Q: The target is a four helix bundle protein from Chitinophaga, possibly a single domain of it.

Target sequence: MHLSLTYQLKILSYLRESLQQQYLRTEQDRKEFRNILLKTCVTLAYCSGMCQNTHVKGVLKKEMTAIFKIYQTTSTENDTYLLKQKGYILGSINASVTIVKTFEEVLEEVS

Starting minibinder: DEERERAWRYALDELREFSGSEVEMTLIPAGDDGYVRRVDVNGEIVEFILPKNPDNPDEFLRAVLQ

Predicted structure:
């Protein structure tokens, strides 16, 4: 099951890169921004379901919840506000990837 | 496989619980190309392309980058 996490980390990396390229210049950009955030939440939720360590699960749930709350604001908040959240979301993705990679590597070496 | 489906059901339950939203998650066969996992959150749809052979890096990148 830890090998399935490798696939999810690749999805997160793609989503992170897509998010870095978002500048919310058009309505289509705003739809893409919403799409990236929702995909990230689903991917993090799935990662949390695959992890056995309760601390890792807790961290992933925290990051997933924070990103989902920002996703909910995308229908009401202006572009300036959402672009300000971009750095925070990238940080959340990085923290999630780091904790998953740490525990996946440890478990693979032990088994 | 059962462990992957358990993880997806966990993800669905978590999304429903803290969002307060109607969340649907379906697995759509794509013939020999694998699966599409479709997630519907109050009418907003996102799709993940799940290739049959995820161990191939080039196939993985093509699927994710679509």
């Amino acid at each position: 099951m830890h090998l399935s996490l490798t696939y999810q980390l690749k999805i997160l990396s793609y989503l992170r890169e897509s998010l870095q390229q978002q500048y919310l210049r058009t309505e289509q950009d705003r739809k893409e921004f919403r799409n990236i955030l929702l995909k990230t939440c689903v991917t993090l939720a799935y990662c949390s379901g695959m992890c056995q360590n309760t601390h890792v699960k807790g961290v992933l749930k925290k990051e997933m919840t924070a990103i989902f709350k920002i996703y909910q604001t995308t229908s009401t908040e202006n572009d300036t506000y959402l672009l300000k959240q971009k750095g925070y979301i990238l940080g959340s993705i990085n923290a999630s990837v780091t904790i998953v990679k740490t525990f996946e590597e440890v478990l693979e070496e032990v088994s | 496989d059962e462990e992957r489906e358990r993880a997806w059901r966990y993800a669905l339950d978590e999304l429903r619980e803290f969002s307060g939203s109607e969340v649907e998650m379906t697995l759509i066969p794509a013939g020999d190309d694998g699966y599409v996992r479709r997630v519907d959150v109050n009418g907003e749809i996102v799709e993940f392309i799940l290739p049959k052979n995820p161990d191939n890096p080039d196939e993985f990148l093509r699927a994710v980058l679509q």

A: All structures and binding effects discussed here are computed, and none has been measured.

Q: What does F60L, in the binder's second helix, do?

A: It is predicted to be neutral. Phe60 lies against the target's Tyr7, Lys10 and Ile11, and the smaller leucine keeps Tyr7 and Lys10 but lets go of Ile11. The binder's Val64 gains contact with target Leu15, which may compensate. The starting design remains the reference.

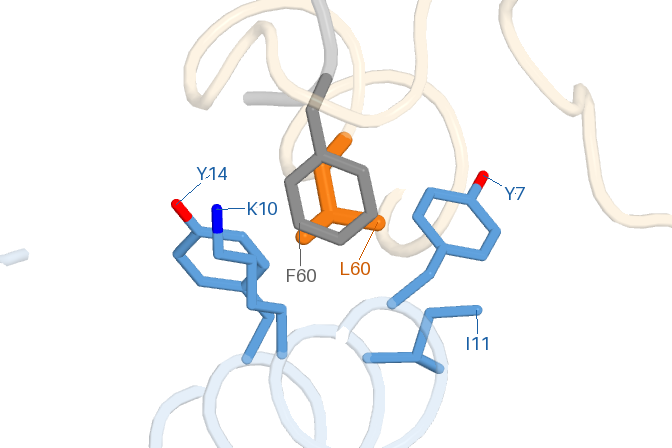
F60L beside target Tyr7, Lys10, Ile11 and Tyr14, with the old side chain gray, the new one orange and target residues blue. The close-ups each come from a single predicted structure, whose polar contacts are dashed; the description keeps to bonds found in a majority of the models.

Q: And W8F, in the first helix?

A: The variant ranks about level with the reference and is not kept. Trp8 covers the target's Val42 and Tyr46, whereas phenylalanine only grazes Tyr46. The binder's Met25 and Arg37 now meet Tyr46, and its Glu17 pairs with target Lys61, perhaps offsetting the smaller ring.

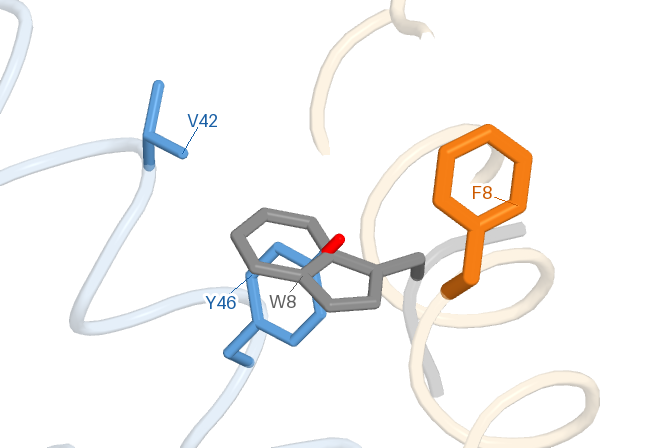
W8F with target Val42 and Tyr46.

Q: What about S19A, further along that helix?

A: The modelled interface improves, making this the reference. Both serine and alanine touch the target's Phe68, but alanine favors helices and presents no hydroxyl to the nonpolar ring, which may explain the gain. The salt bridge to target Lys61 also passes from the binder's Glu14 to its Glu17.

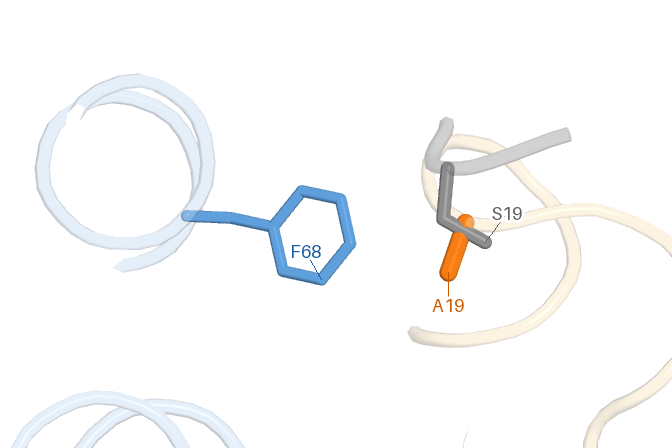
S19A with target Phe68.

Q: How does R37K+E59Q fare, in the second strand and second helix?

A: It ranks worse and is dropped. Neither Arg37 nor Glu59 has a lasting contact with the target. Lys37 just brushes target Tyr46, Gln59 stays clear, and the binder's Leu61 gains target Tyr14. These contacts don't explain the decline.

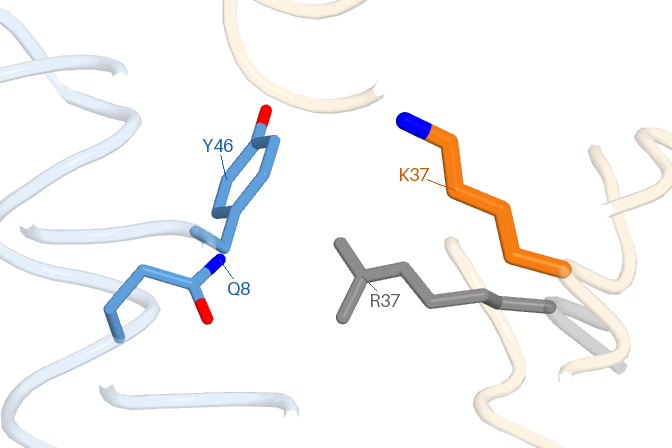
R37K with target Gln8 and Tyr46.

Q: What happens with E17V, in the first helix?

A: The predicted effect is negative, so Glu17 stays. Its salt bridge to target Lys61 disappears, and valine finds no stable partner. The binder's Glu14 takes over the bridge, while its Leu15 loses target Ala45. Valine may be too short to reach Lys61, and its branching near the backbone suits helices poorly.

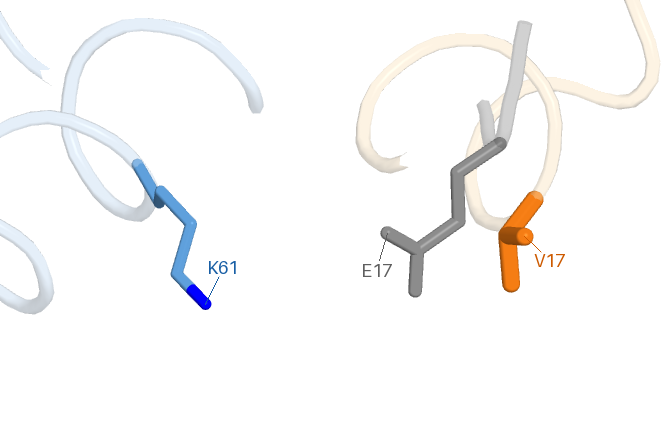
E17V with target Lys61.

Q: And F18L+V64T, with one mutation in each helix?

A: The pair is predicted to be beneficial and becomes the reference. Phe18 contacts the target's Met64 and Phe68, and the more flexible leucine adds Thr65. The binder's Val64 only skims target Lys39, whereas Thr64 forms a hydrogen bond with it involving the backbone. Either change could be responsible.

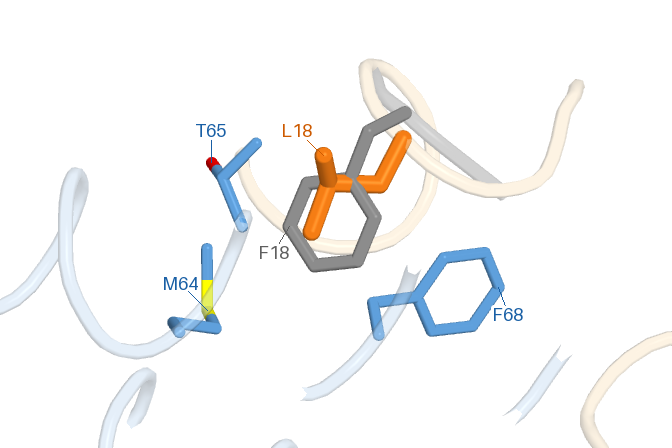
F18L with target Met64, Thr65 and Phe68.

Q: What does V39K do in the second strand?

A: It ranks far worse and is discarded. Val39 rests against the target's Val42, a match of small nonpolar side chains. With lysine, the binder can't be placed reliably on the target, so its new contacts are unknown. A likely cause is the cost of burying a long, charged side chain there.

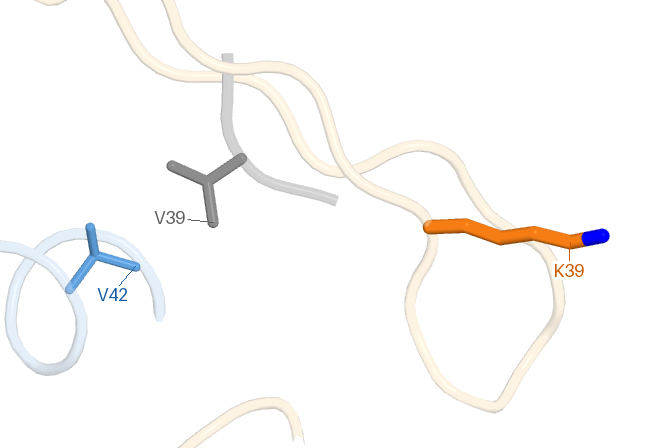
V39K, laid onto the earlier design's pose, with target Val42.

Q: How about E14V, in the first helix?

A: This is predicted to be harmless, but brings no gain and is not adopted. Glu14 lies along target Lys61, and valine touches target Met64 instead. Since the binder's Glu17 supplies the salt bridge in the reference, the charge at position 14 seems dispensable.

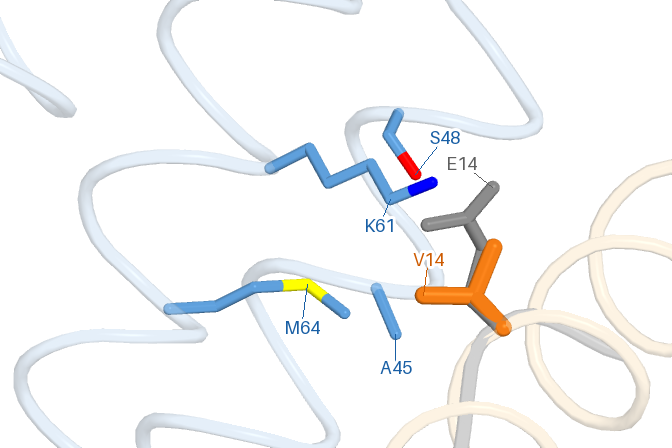
E14V with target Ala45, Ser48, Lys61 and Met64.

Q: And E14L+P57A, where position 57 is in the second helix?

A: The predicted effect is positive, and both mutations enter the reference. Leu14 keeps target Lys61 and adds Ala45, which the binder's Leu15 gives up. Ala57 touches target Tyr7 just as proline does. The binder's Glu3 also gains target Met50, and its Tyr10 gains Lys57 and a hydrogen bond to Ser48. Leucine's longer nonpolar reach may help, but its share can't be separated from that of Ala57.

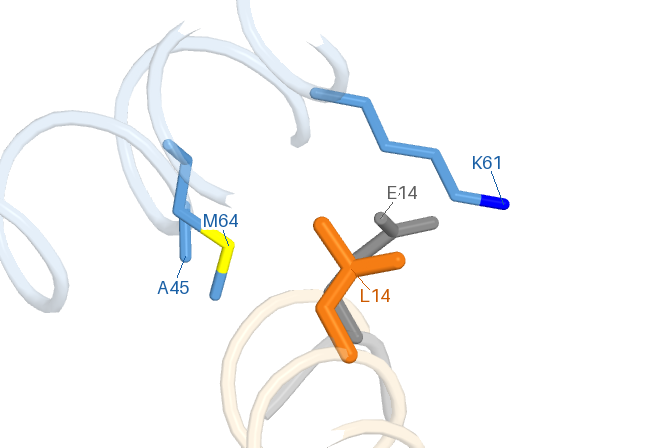
E14L with target Ala45, Lys61 and Met64.

Q: What comes of Y10W+E17W, both in the first helix?

A: The modelled interface is about as good as before, and the reference stands. Like tyrosine, Trp10 contacts the target's Ser48, Gly49 and Lys57 and hydrogen bonds to Ser48. Trp17 replaces the salt bridge by lying against target Lys61. The binder's Leu14 gains target Met64, while its Glu3 loses Met50. A ring along the lysine may substitute for the charge pair, though the mutations could also be offsetting each other.

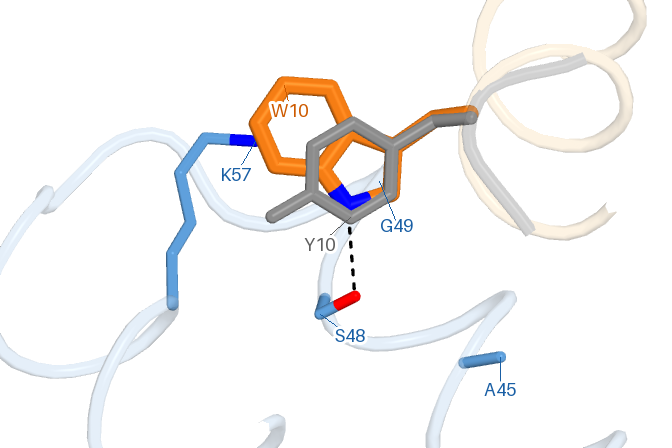
Y10W with target Ala45, Ser48, Gly49 and Lys57.

Q: What about L15K+L50F, in the first helix and third strand?

A: The modelled interface deteriorates sharply, and both are rejected. Leu15 touches the target's Val42 and Met64, while lysine holds on to nothing. Phe50 meets target Tyr7 as leucine does. Other first-helix contacts go too: binder Glu3 with Met50, Trp8 with Val42, and Tyr10 with Lys57. A charge facing a nonpolar patch is the likelier cause, although L50F may contribute.

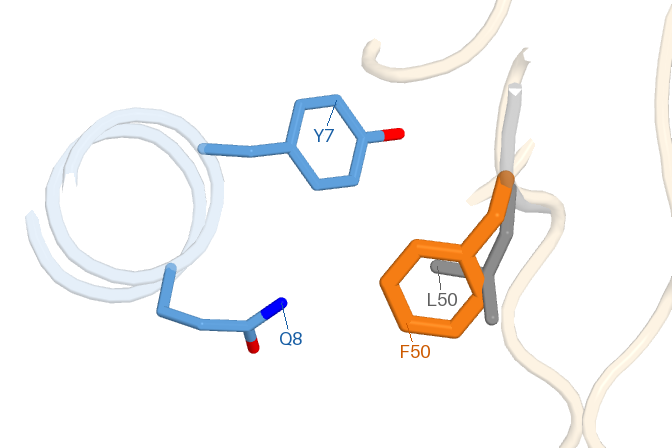
L50F with target Tyr7 and Gln8.

Q: And L65F, near the binder's C-terminus?

A: Its predicted effect is neutral, so Leu65 stays. Phenylalanine keeps the contact with target Tyr14 and reaches Leu15, but loses a backbone hydrogen bond to Tyr14. The binder's Leu61 likewise gains Tyr14 and loses a backbone hydrogen bond to target Tyr7. The gains and losses appear to cancel.

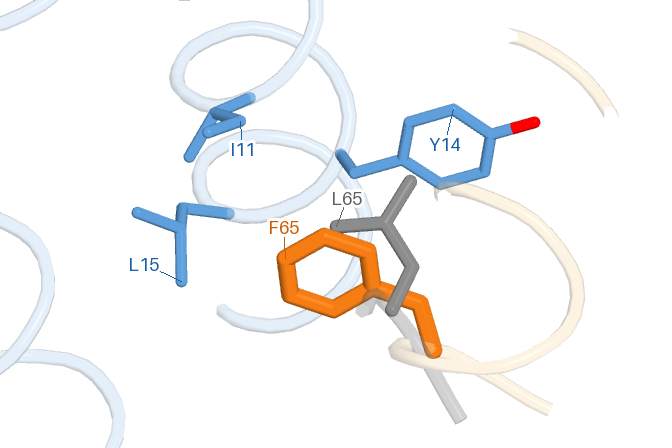
L65F with target Ile11, Tyr14 and Leu15.

Q: How does E44I+D55E fare, in the third strand and the following loop?

A: It ranks about the same and is not carried forward. Glu44 forms a salt bridge with target Arg34, hydrogen bonds to Tyr71 and touches Leu38. Isoleucine retains only Leu38. Position 55 stays off the target with either acid, while the binder's Arg4 gains target Met50 and its Val41 loses Phe68. The polar links may be worth little overall, since forming them means shedding bound water.

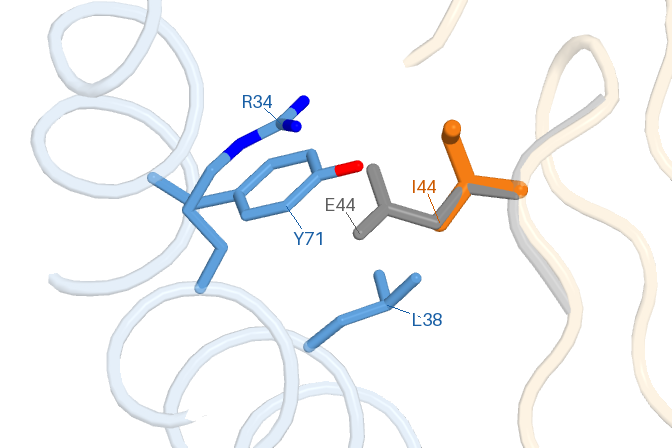
E44I with target Arg34, Leu38 and Tyr71.

Q: What does L15I do on its own?

A: It is predicted to be harmless, with no advantage, and the reference is unchanged. Isoleucine keeps target Val42 but loses Met64, which the binder's Leu14 picks up. This suggests that position 15 tolerates a different shape if it stays nonpolar.

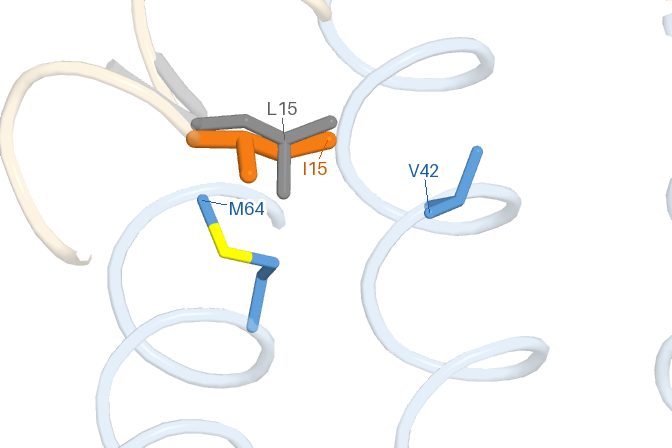
L15I with target Val42 and Met64.

Q: And Y10F?

A: This variant ranks better and becomes the reference. Phenylalanine keeps tyrosine's contacts with the target's Ser48, Gly49 and Lys57, but the hydrogen bond to Ser48 goes. The ring seems to be what matters, and the hydroxyl may cost more to take out of water than its bond repays.

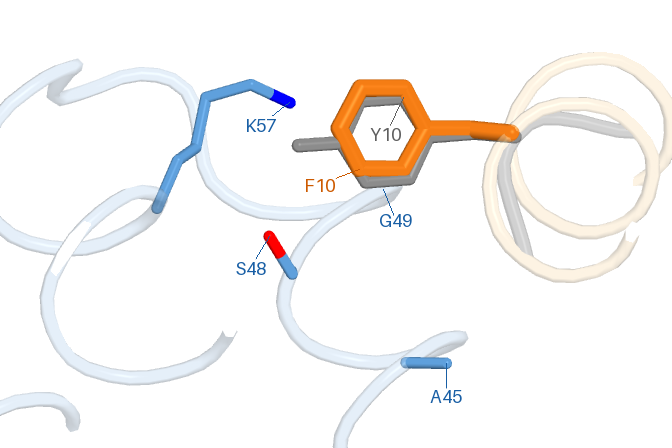
Y10F with target Ala45, Ser48, Gly49 and Lys57.

Q: What happens with L18F, which restores the starting residue?

A: It is predicted to be deleterious, so Leu18 stays. Leucine touches the target's Met64, Thr65 and Phe68, while phenylalanine here trades Phe68 for Lys61. The binder's Leu15 shifts from target Met64 to Ala45, and its Leu14 gains Met64. This isolates a preference for leucine, probably one of fit, and suggests that F18L contributes to the earlier paired gain.

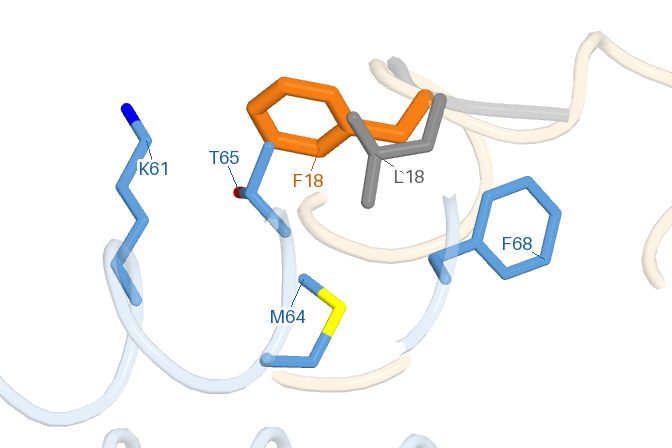
L18F with target Lys61, Met64, Thr65 and Phe68.

Q: How about L18Y?

A: The predicted effect is negative, and it is set aside. Tyrosine touches target Lys61 and Thr65 but loses both Met64 and Phe68, and the binder's Leu14 and Leu15 shift as they do with phenylalanine. An aromatic ring seems to settle into this patch less well than leucine.

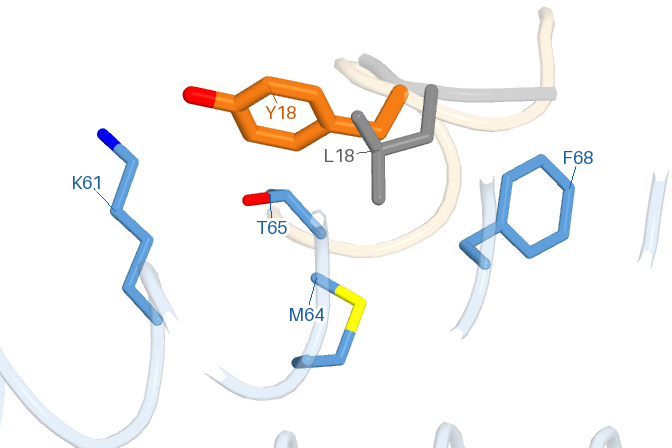
L18Y with target Lys61, Met64, Thr65 and Phe68.

Q: And L18F+L61V, which adds a mutation in the second helix?

A: The pair ranks worse and is not kept. Phe18 again trades target Phe68 for Lys61, with the same neighboring shifts, and the binder's Val41 also loses Phe68. Val61 keeps leucine's contacts with target Tyr7, Lys10 and Ile11, and both it and the binder's Arg62 gain Tyr14. L18F alone is unfavorable, so L61V evidently fails to rescue it but may not be harmful itself.

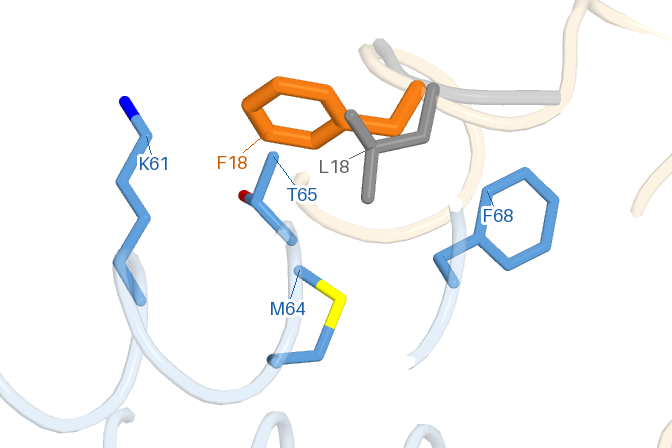
L18F with target Lys61, Met64, Thr65 and Phe68.

Q: What does A11V+L61A do, with one mutation in each helix?

A: This combination is predicted to be harmful and is dropped. Val11 touches the target's Ala45 and Tyr46 as alanine does, but its neighbors rearrange: binder Phe10 moves from target Lys57 to Ala45, Leu14 from Ala45 to Met64, and Leu15 from Val42 to Phe68. Ala61 keeps target Tyr7 and gains Tyr14, but loses Lys10 and Ile11. Crowding at position 11, a gap at position 61, or both could be responsible.

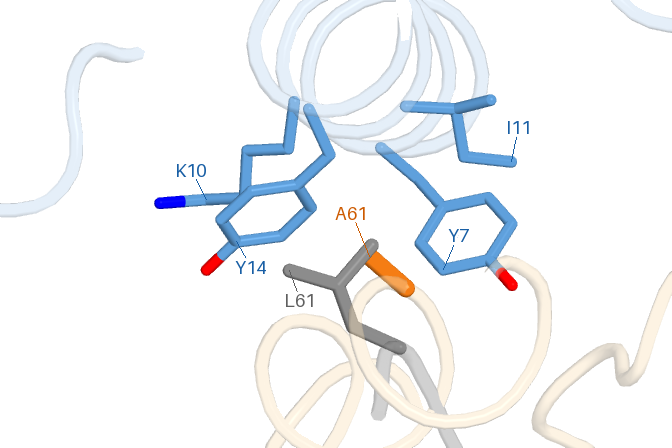
L61A with target Tyr7, Lys10, Ile11 and Tyr14.

Q: Which design is best overall?

A: It is the one carrying Y10F+E14L+F18L+S19A+P57A+V64T. It ranks far better than the start, and its interface is predicted with confidence.

Final sequence: DEERERAWRFALDLLRELAGSEVEMTLIPAGDDGYVRRVDVNGEIVEFILPKNPDNADEFLRATLQ

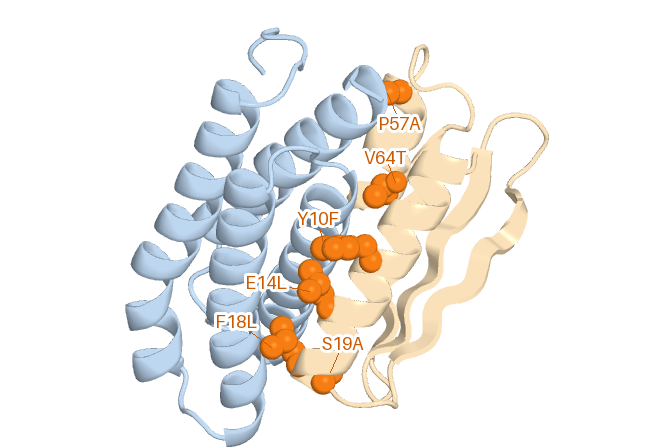
The final complex, with the target pale blue, the binder pale orange and side chains that differ from the start as orange spheres.

Q: What does this target want from a binder?

A: The predictions favor a largely nonpolar face on the binder's first helix. That means phenylalanine at position 10 against target Ser48, Gly49 and Lys57, leucine or isoleucine at 15 against Val42, leucine at 18 against Met64, Thr65 and Phe68, and alanine at 19 against Phe68. Leu14, beside target Ala45 and Lys61, is favored together with Ala57. Binder Ala7, Trp8 and Ala11 cover target Tyr46, and Glu17 pairs with Lys61.

On the strands, the predictions favor keeping Val39 against target Val42. The binder's Val41, Val46 and Phe48 extend the nonpolar surface over target Leu38, Val42 and Ile11, though their preferences are untested. Binder positions 49 to 51, Ala57 and Leu61 gather around target Tyr7, while Thr64 bonds to Lys39 and Leu65 meets Tyr14.

The predictions most strongly disfavor lysine at binder position 39, and probably at 15. They also count against valine at 17, phenylalanine or tyrosine at 18, and the pairs A11V+L61A and R37K+E59Q. Polar links from binder positions 10 and 44 appear dispensable, so well-fitted nonpolar side chains seem to matter more than extra hydrogen bonds.